Interface mutations in a minibinder against an Enterobacterales ProQ/FINO family protein

The target was a ProQ/FINO family protein from Enterobacterales.

Target sequence: MQKLSKHWPGLFAGGQLRPLAIGVREQLFADVMQRALPLPRKEIRRCLKTLTQTETYLSSLTAGVACYNADGSVESLIPPEREAAAGLKLARVQTDKRKKQAAKAASVTENKELSHVNPETCRAGGDDGHRHVVRHGKCSR

Starting binder: SSGELSFDEMMRRLRRLLRRRLPPSQHALAISVAARFVRRALASGEPLDGESVYEFADDVESEVEREVRRAARRSGGHQ

Here is the predicted structure of the unmutated complex.
Amino acid sequence: MQKLSKHWPGLFAGGQLRPLAIGVREQLFADVMQRALPLPRKEIRRCLKTLTQTETYLSSLTAGVACYNADGSVESLIPPEREAAAGLKLARVQTDKRKKQAAKAASVTENKELSHVNPETCRAGGDDGHRHVVRHGKCSR
Amino acid sequence: SSGELSFDEMMRRLRRLLRRRLPPSQHALAISVAARFVRRALASGEPLDGESVYEFADDVESEVEREVRRAARRSGGHQ
């Protein structure tokens, strides 16, 4: 996260990636080559993929908001079309997240299904008879 | 409408970009991977626009690297 903010601090505000110029990747690749930075292209691609596919980043792509070049300058304002495309990507990210959570839950259910899952789940406490006080150290769970 | 690209237009832009990013020995593989990724996106109803070109190119480059590494690891992966 980390390596991008070190070399291109202008792309970040308060630890969050700012909306990026569409062609920013080529700027980063050229800058690495020009400055001989010890940063493989695959690390840049992986970092960008991770950061730009987050719900936080995609939600920030709002029409009229500035997007930024690698040097921190404003490249342009995000047009409505880019906001709409970001919304579709956000929906896909949310769908994929739900699929992964469902698959993980199904795997857990399969493990517990040996015995039909009682909600013996997780109220801690010295339970002689009951879940007495509730401490929400975990979501339901 | 608002900059949405056809399969052919997307592939033309991707080929140009990938040829610039990758060595000639990887171009045929990269274009095959790109076509697979773009077809899958179209089948899922994903819109294709100019920003998508760069995102596809990144994904294609990563997949090509993965396939090359997997092939190399298979050859020597018993070690």

Every structure and binding outcome here was computed, and nothing was measured.

1. S2N+E46I changed two binder loop residues: Ser2 grazed target Glu81, and Glu46 lay against target Arg92 in a salt bridge. With S2N+E46I, the binder was expected to bind far more tightly, and it became the parent. Asn2 still grazed Glu81, while Ile46 kept only the packing against Arg92. That salt bridge therefore seemed dispensable, though neither mutation could be credited alone.

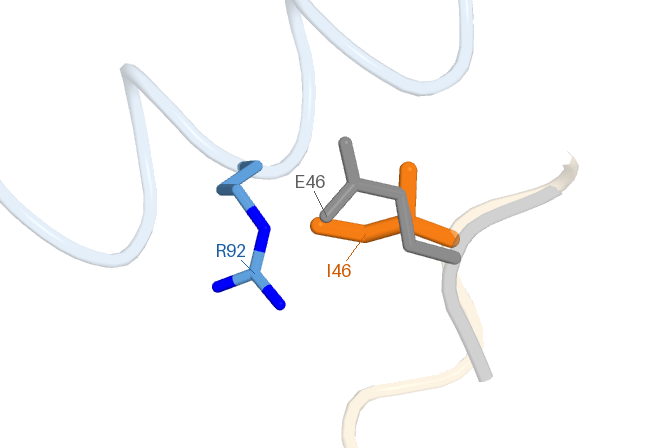
E46I beside target Arg92, with the old side chain gray, the new one orange and the target residue blue. Dashes in these pictures mark polar contacts in a single prediction; the text counts only contacts that most of the models share.

2. E51I+E65N neutralized two helix 3 acids. Glu51 had touched target Ile22 and paired with Arg82 and Lys89, while Glu65 paired with target Arg45. In this variant, predicted recognition of the target was far poorer, so the parent stayed. No reliable binding pose emerged, plausibly because this basic surface needed the lost negative charge.

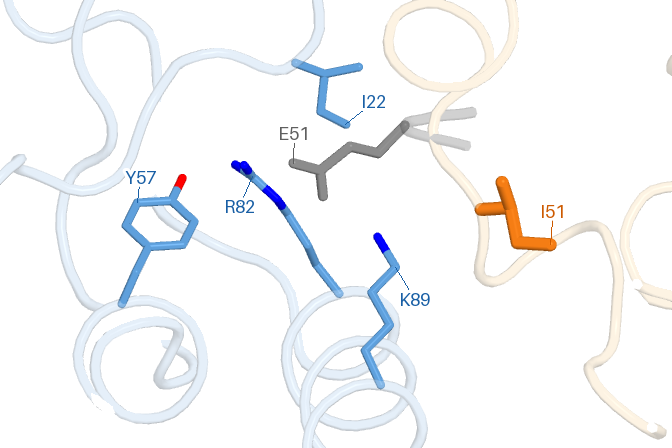
E51I overlaid on the parent's pose, near target Ile22, Tyr57, Arg82 and Lys89.

3. E4F+P47L altered the binder's loops, where Glu4 had no lasting contact and Pro47 rested on target Leu88. For this variant, the interface was predicted to bind better, and both mutations were kept. Phe4 met target Glu81 and Ala84, and Leu47 covered Ala84, Ala85 and Leu88. The small alanines probably left room for larger hydrophobic side chains against that helix.

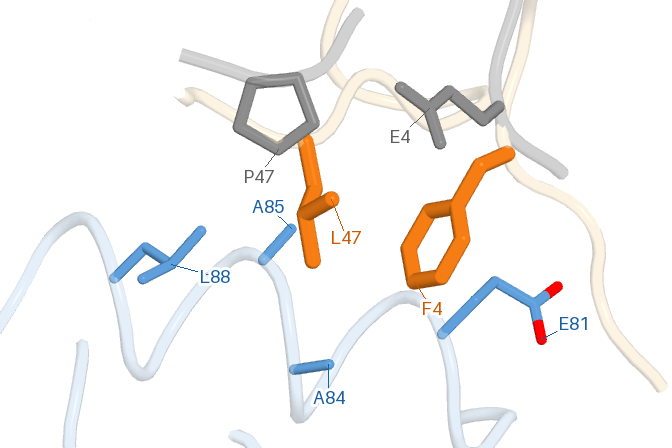
P47L and E4F with target Glu81, Ala84, Ala85 and Leu88.

4. I46E+D49V restored the binder's Glu46 and replaced loop residue Asp49. Ile46 had leaned on target Arg92, and Asp49 on target Arg82. With both mutations, the binder was expected to bind more tightly, and it became the parent. Val49 settled against target Glu81 and Ala85, Glu46 only brushed Lys89 and Arg92, and binder Tyr54 left target Arg25. Valine's nonpolar packing may have outweighed any cost of losing Ile46.

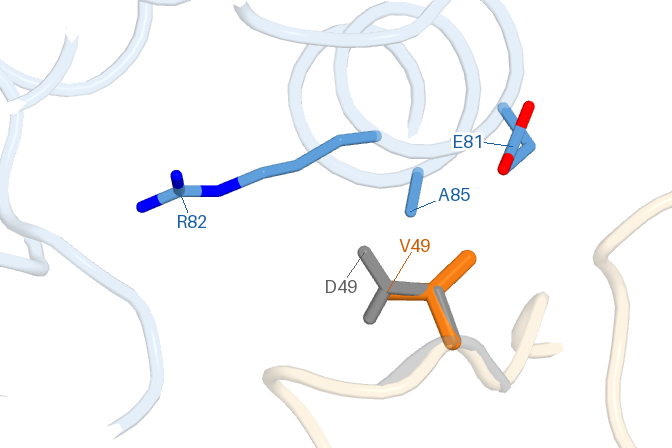
D49V with target Glu81, Arg82 and Ala85.

5. G3H+R69D replaced loop residue Gly3, which skimmed target Glu81, and helix 3 residue Arg69, which sat near the similarly charged target Lys42. Predicted recognition was about the same, and the parent was retained. His3 also skimmed Glu81, and Asp69 found no steady partner, suggesting that both positions were peripheral.

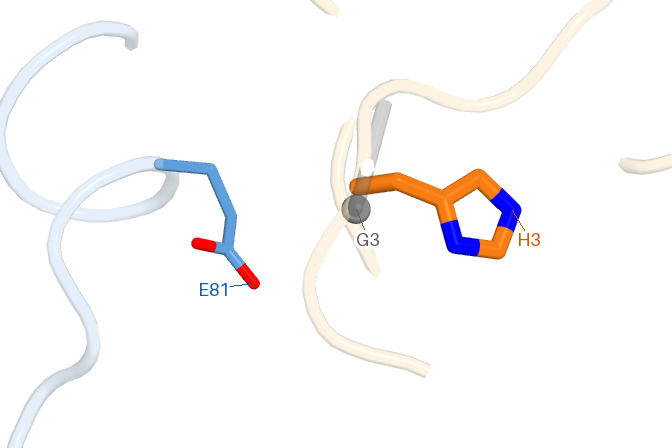
G3H beside target Glu81.

6. R15A+G50E changed Arg15 in helix 1, which had no consistent target contact, and Gly50 in helix 3, which just reached target Ile22. The interface was modelled to bind about as well as before, so neither mutation was kept. Ala15 remained unengaged, Glu50 rested on Ile22, and binder Glu51 added packing against target Arg82, all without evident benefit.

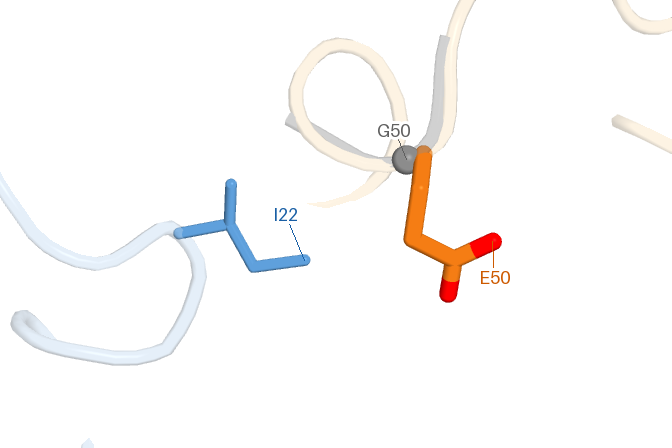
G50E beside target Ile22.

7. Y54R+E55A changed neighbors in helix 3. Tyr54 had covered target Ile22, Gly23 and Glu26, and Glu55 had paired with target Lys89. The binder was expected to bind far less tightly, and the parent stood. The variant could not be placed with confidence. Losing an aromatic ring while becoming more positive probably suited the basic site poorly.

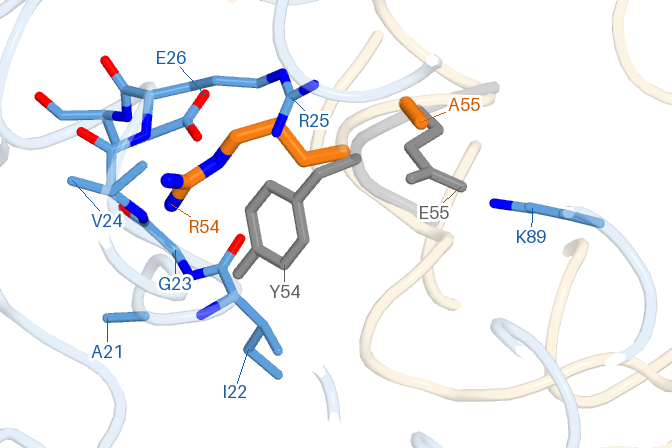
Y54R+E55A overlaid on the parent's pose, near target Ile22, Gly23, Arg25, Glu26 and Lys89.

8. E55W+S62D replaced Glu55, the partner of target Lys89, and Ser62, further along helix 3 and hydrogen-bonded to target Arg45. Predicted recognition was poorer, leaving the parent in place. Trp55 lay against Lys89, which now paired with binder Glu46. Asp62 formed a salt bridge with Arg45, while binder Glu65 switched from Arg45 to target Lys42. The rearranged charge pairs were apparently no substitute for the originals.

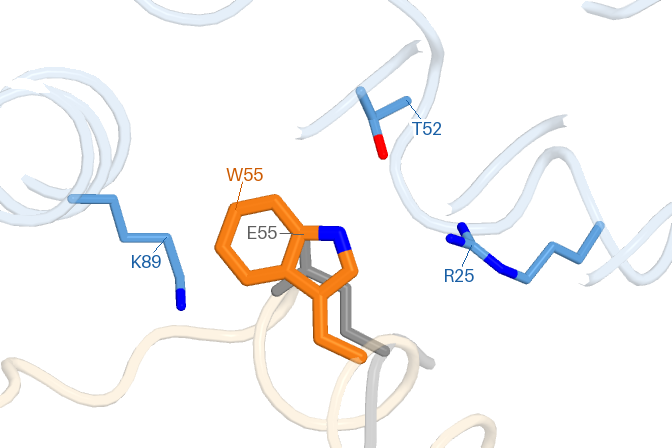
E55W with target Arg25, Thr52 and Lys89.

9. D58W+D59W changed the middle of helix 3. Asp58 had nestled against target Arg25 and Arg45, pairing with the former, and Asp59 had paired with target Lys49. The interface was predicted to bind far worse, and the variant was dropped. No dependable pose was found, perhaps because bulky neutral rings could neither fit among those basic side chains nor balance their charge.

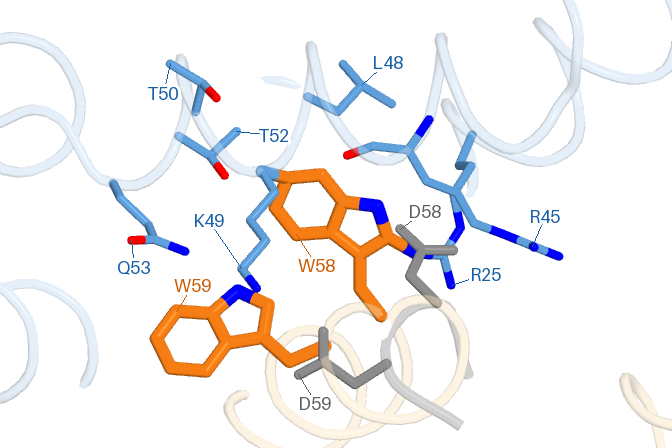
D58W+D59W with target residues including Arg25, Arg45 and Lys49.

10. L17M+E46D altered Leu17 in helix 1, lightly touching target Glu26, and Glu46, at the edge of target Lys89 and Arg92. The binder was expected to bind less tightly, so the parent stayed. Met17 kept the light contact, Asp46 paired with Arg92, and binder Tyr54 regained target Arg25. These contacts did not explain the decline.

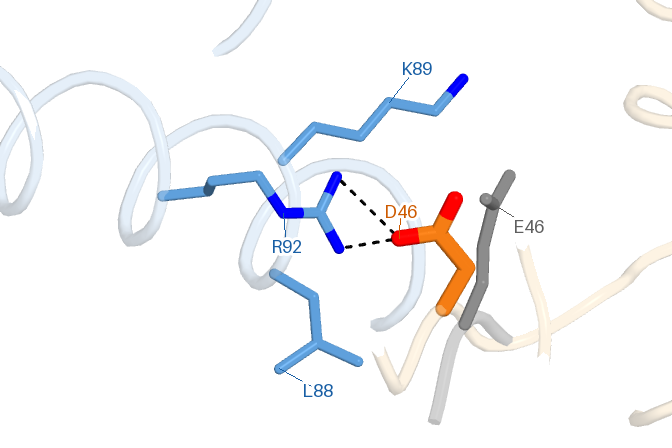
E46D with target Leu88, Lys89 and Arg92.

11. R21M+E65D changed helix 1 residue Arg21, which paired with target Glu26 and lay on Phe29 near the positive Arg41, and Glu65, the partner of target Arg45. Predicted recognition was far poorer, and neither mutation was kept. Met21 only grazed Arg41, and Asp65 paired with target Lys42 instead. Binder Arg20 and Tyr54 made polar contacts with Glu26, Tyr54 regained target Arg25, and binder Glu51 left target Ile22. The new contacts probably could not offset those lost at Phe29, Arg45 and Ile22.

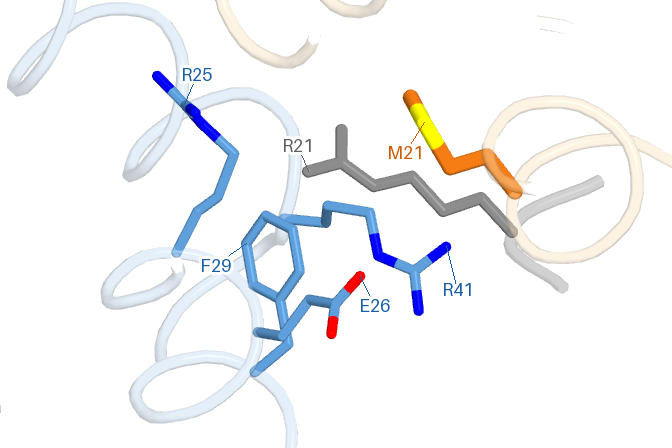
R21M with target Arg25, Glu26, Phe29 and Arg41.

12. Y54E+D58Q replaced the binder's ring over target Ile22, Gly23 and Glu26 and its acid against target Arg25 and Arg45. The interface was computed to bind far worse, and the parent remained. There was no trustworthy pose to inspect. Glu54 might have repelled Glu26, and neutral Gln58 could not form a salt bridge.

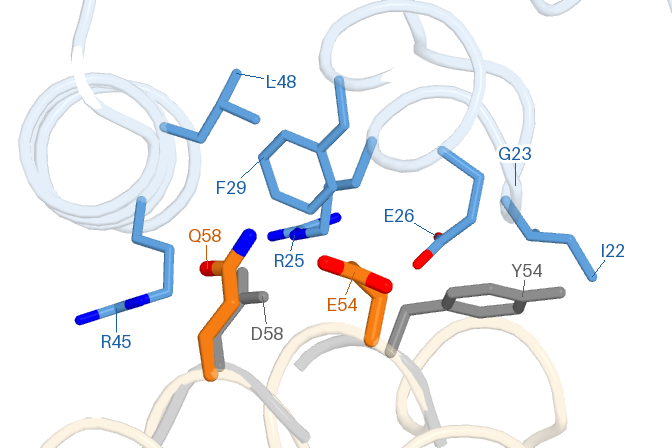
Y54E+D58Q overlaid on the parent's pose, near target Ile22, Gly23, Arg25, Glu26 and Arg45.

13. R21P+E51D changed Arg21, which contacted target Glu26 and Phe29, and Glu51, which touched target Ile22 and paired with Arg82. The binder was expected to bind less tightly and was set aside. Pro21 rested on target Arg41. Asp51 paired with target Arg25 and Arg82 but left Ile22, while binder Asp58 lost its packing against Arg25. Proline may have strained helix 1, or the shorter acid may have drawn Arg25 out of place.

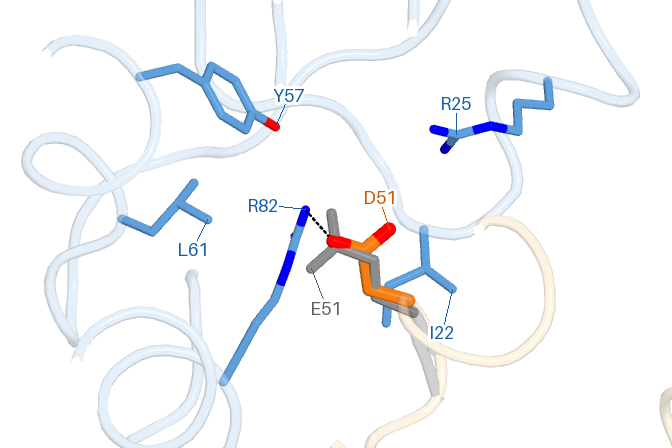
E51D with target Ile22, Arg25, Tyr57, Leu61 and Arg82.

14. E51D+D58E shortened the binder acid at target Ile22 and Arg82 and lengthened the one at target Arg25 and Arg45. Predicted recognition was far poorer, so the parent stayed. Both new acids paired with Arg25, but Asp51 lost Ile22 and Arg82, and Glu58 packed only against Arg45. Binder Glu61 lost its packing there, and binder Glu65 gained target Lys42. Since charge was unchanged, side-chain length likely mattered.

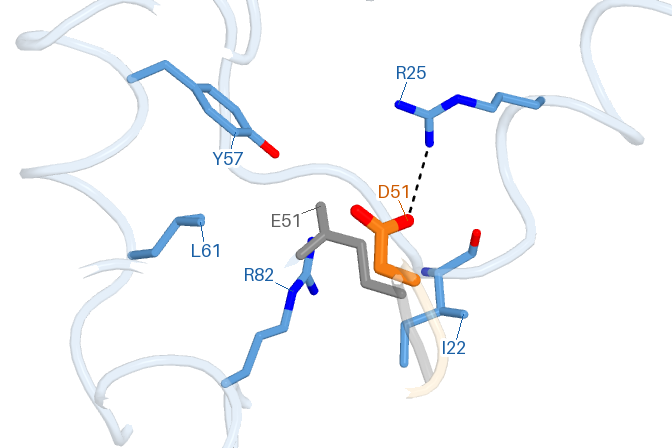
E51D among target residues including Ile22, Arg25 and Arg82.

15. L47M+E55Y replaced Leu47, seated on target Ala84, Ala85 and Leu88, and Glu55, paired with target Lys89. The interface was predicted to bind far worse, and the parent was retained. Met47 kept the same partners, but Tyr55 turned to target Arg25 and Thr52. Binder Phe4 lost Ala84 and binder Tyr54 lost target Glu26, though binder Glu65 gained target Lys42. The missing Lys89 bridge and loosened packing were plausible causes.

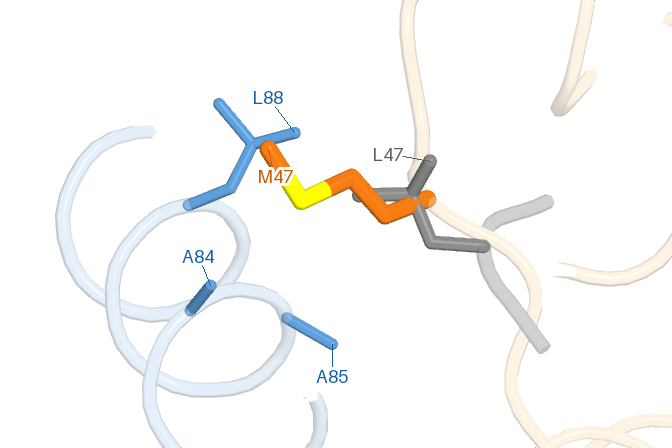
L47M with target Ala84, Ala85 and Leu88.

16. F4M+D58N changed Phe4, which lay on target Glu81 and Ala84, and Asp58, which touched target Arg45 and paired with Arg25. The binder was expected to bind far less tightly, and neither mutation was kept. Its placement was uncertain. Asparagine resembles aspartate in size, so lost charge was a likely cause, although removing the Phe4 ring could have contributed.

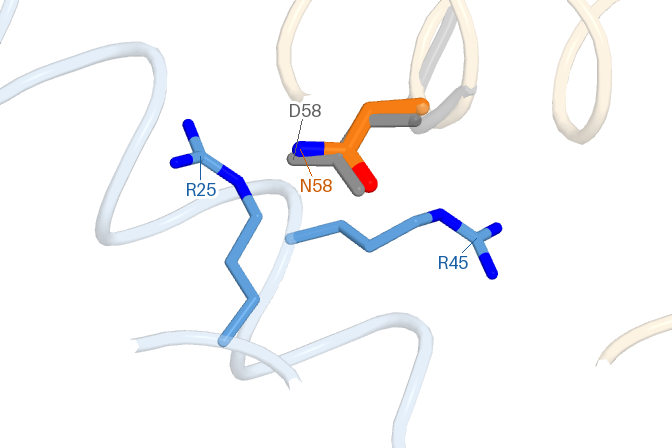
D58N overlaid on the parent's pose, near target Arg25 and Arg45.

The best design came from trial 4 and carried S2N+E4F+P47L+D49V. Its interface was confidently modelled, and it was predicted to bind far better than the start.

Final binder: SNGFLSFDEMMRRLRRLLRRRLPPSQHALAISVAARFVRRALASGELLVGESVYEFADDVESEVEREVRRAARRSGGHQ

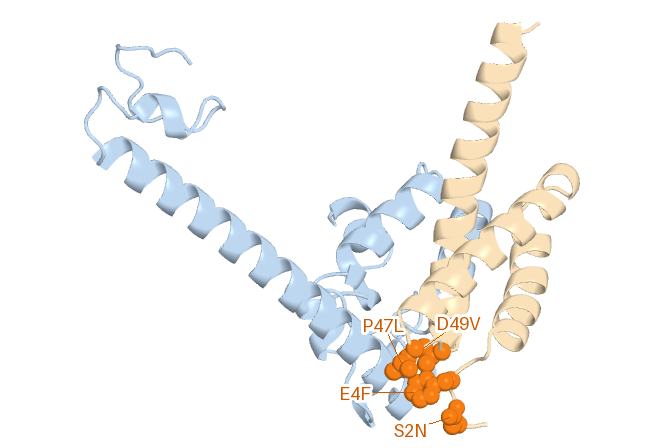
The final complex, with the target pale blue, the binder pale orange and side chains that differ from the start as orange spheres.

Overall, the predictions favored an acidic helix 3 facing the target's basic residues: Glu51 to Arg82, Glu55 to Lys89, Asp58 to Arg25, Asp59 to Lys49, and Glu61 and Glu65 to Arg45. They also favored an aromatic Tyr54 over target Ile22 and Gly23, a long, positive Arg21 at target Glu26 and Phe29, and hydrophobic loop residues at binder positions 4, 47 and 49 around target Ala84 and Ala85.

Because mutations came in pairs, these individual preferences remained inferences. The predictions argued against neutralizing the helix 3 interface acids, changing their length, swapping them for bulky rings, or putting a charge at binder position 54.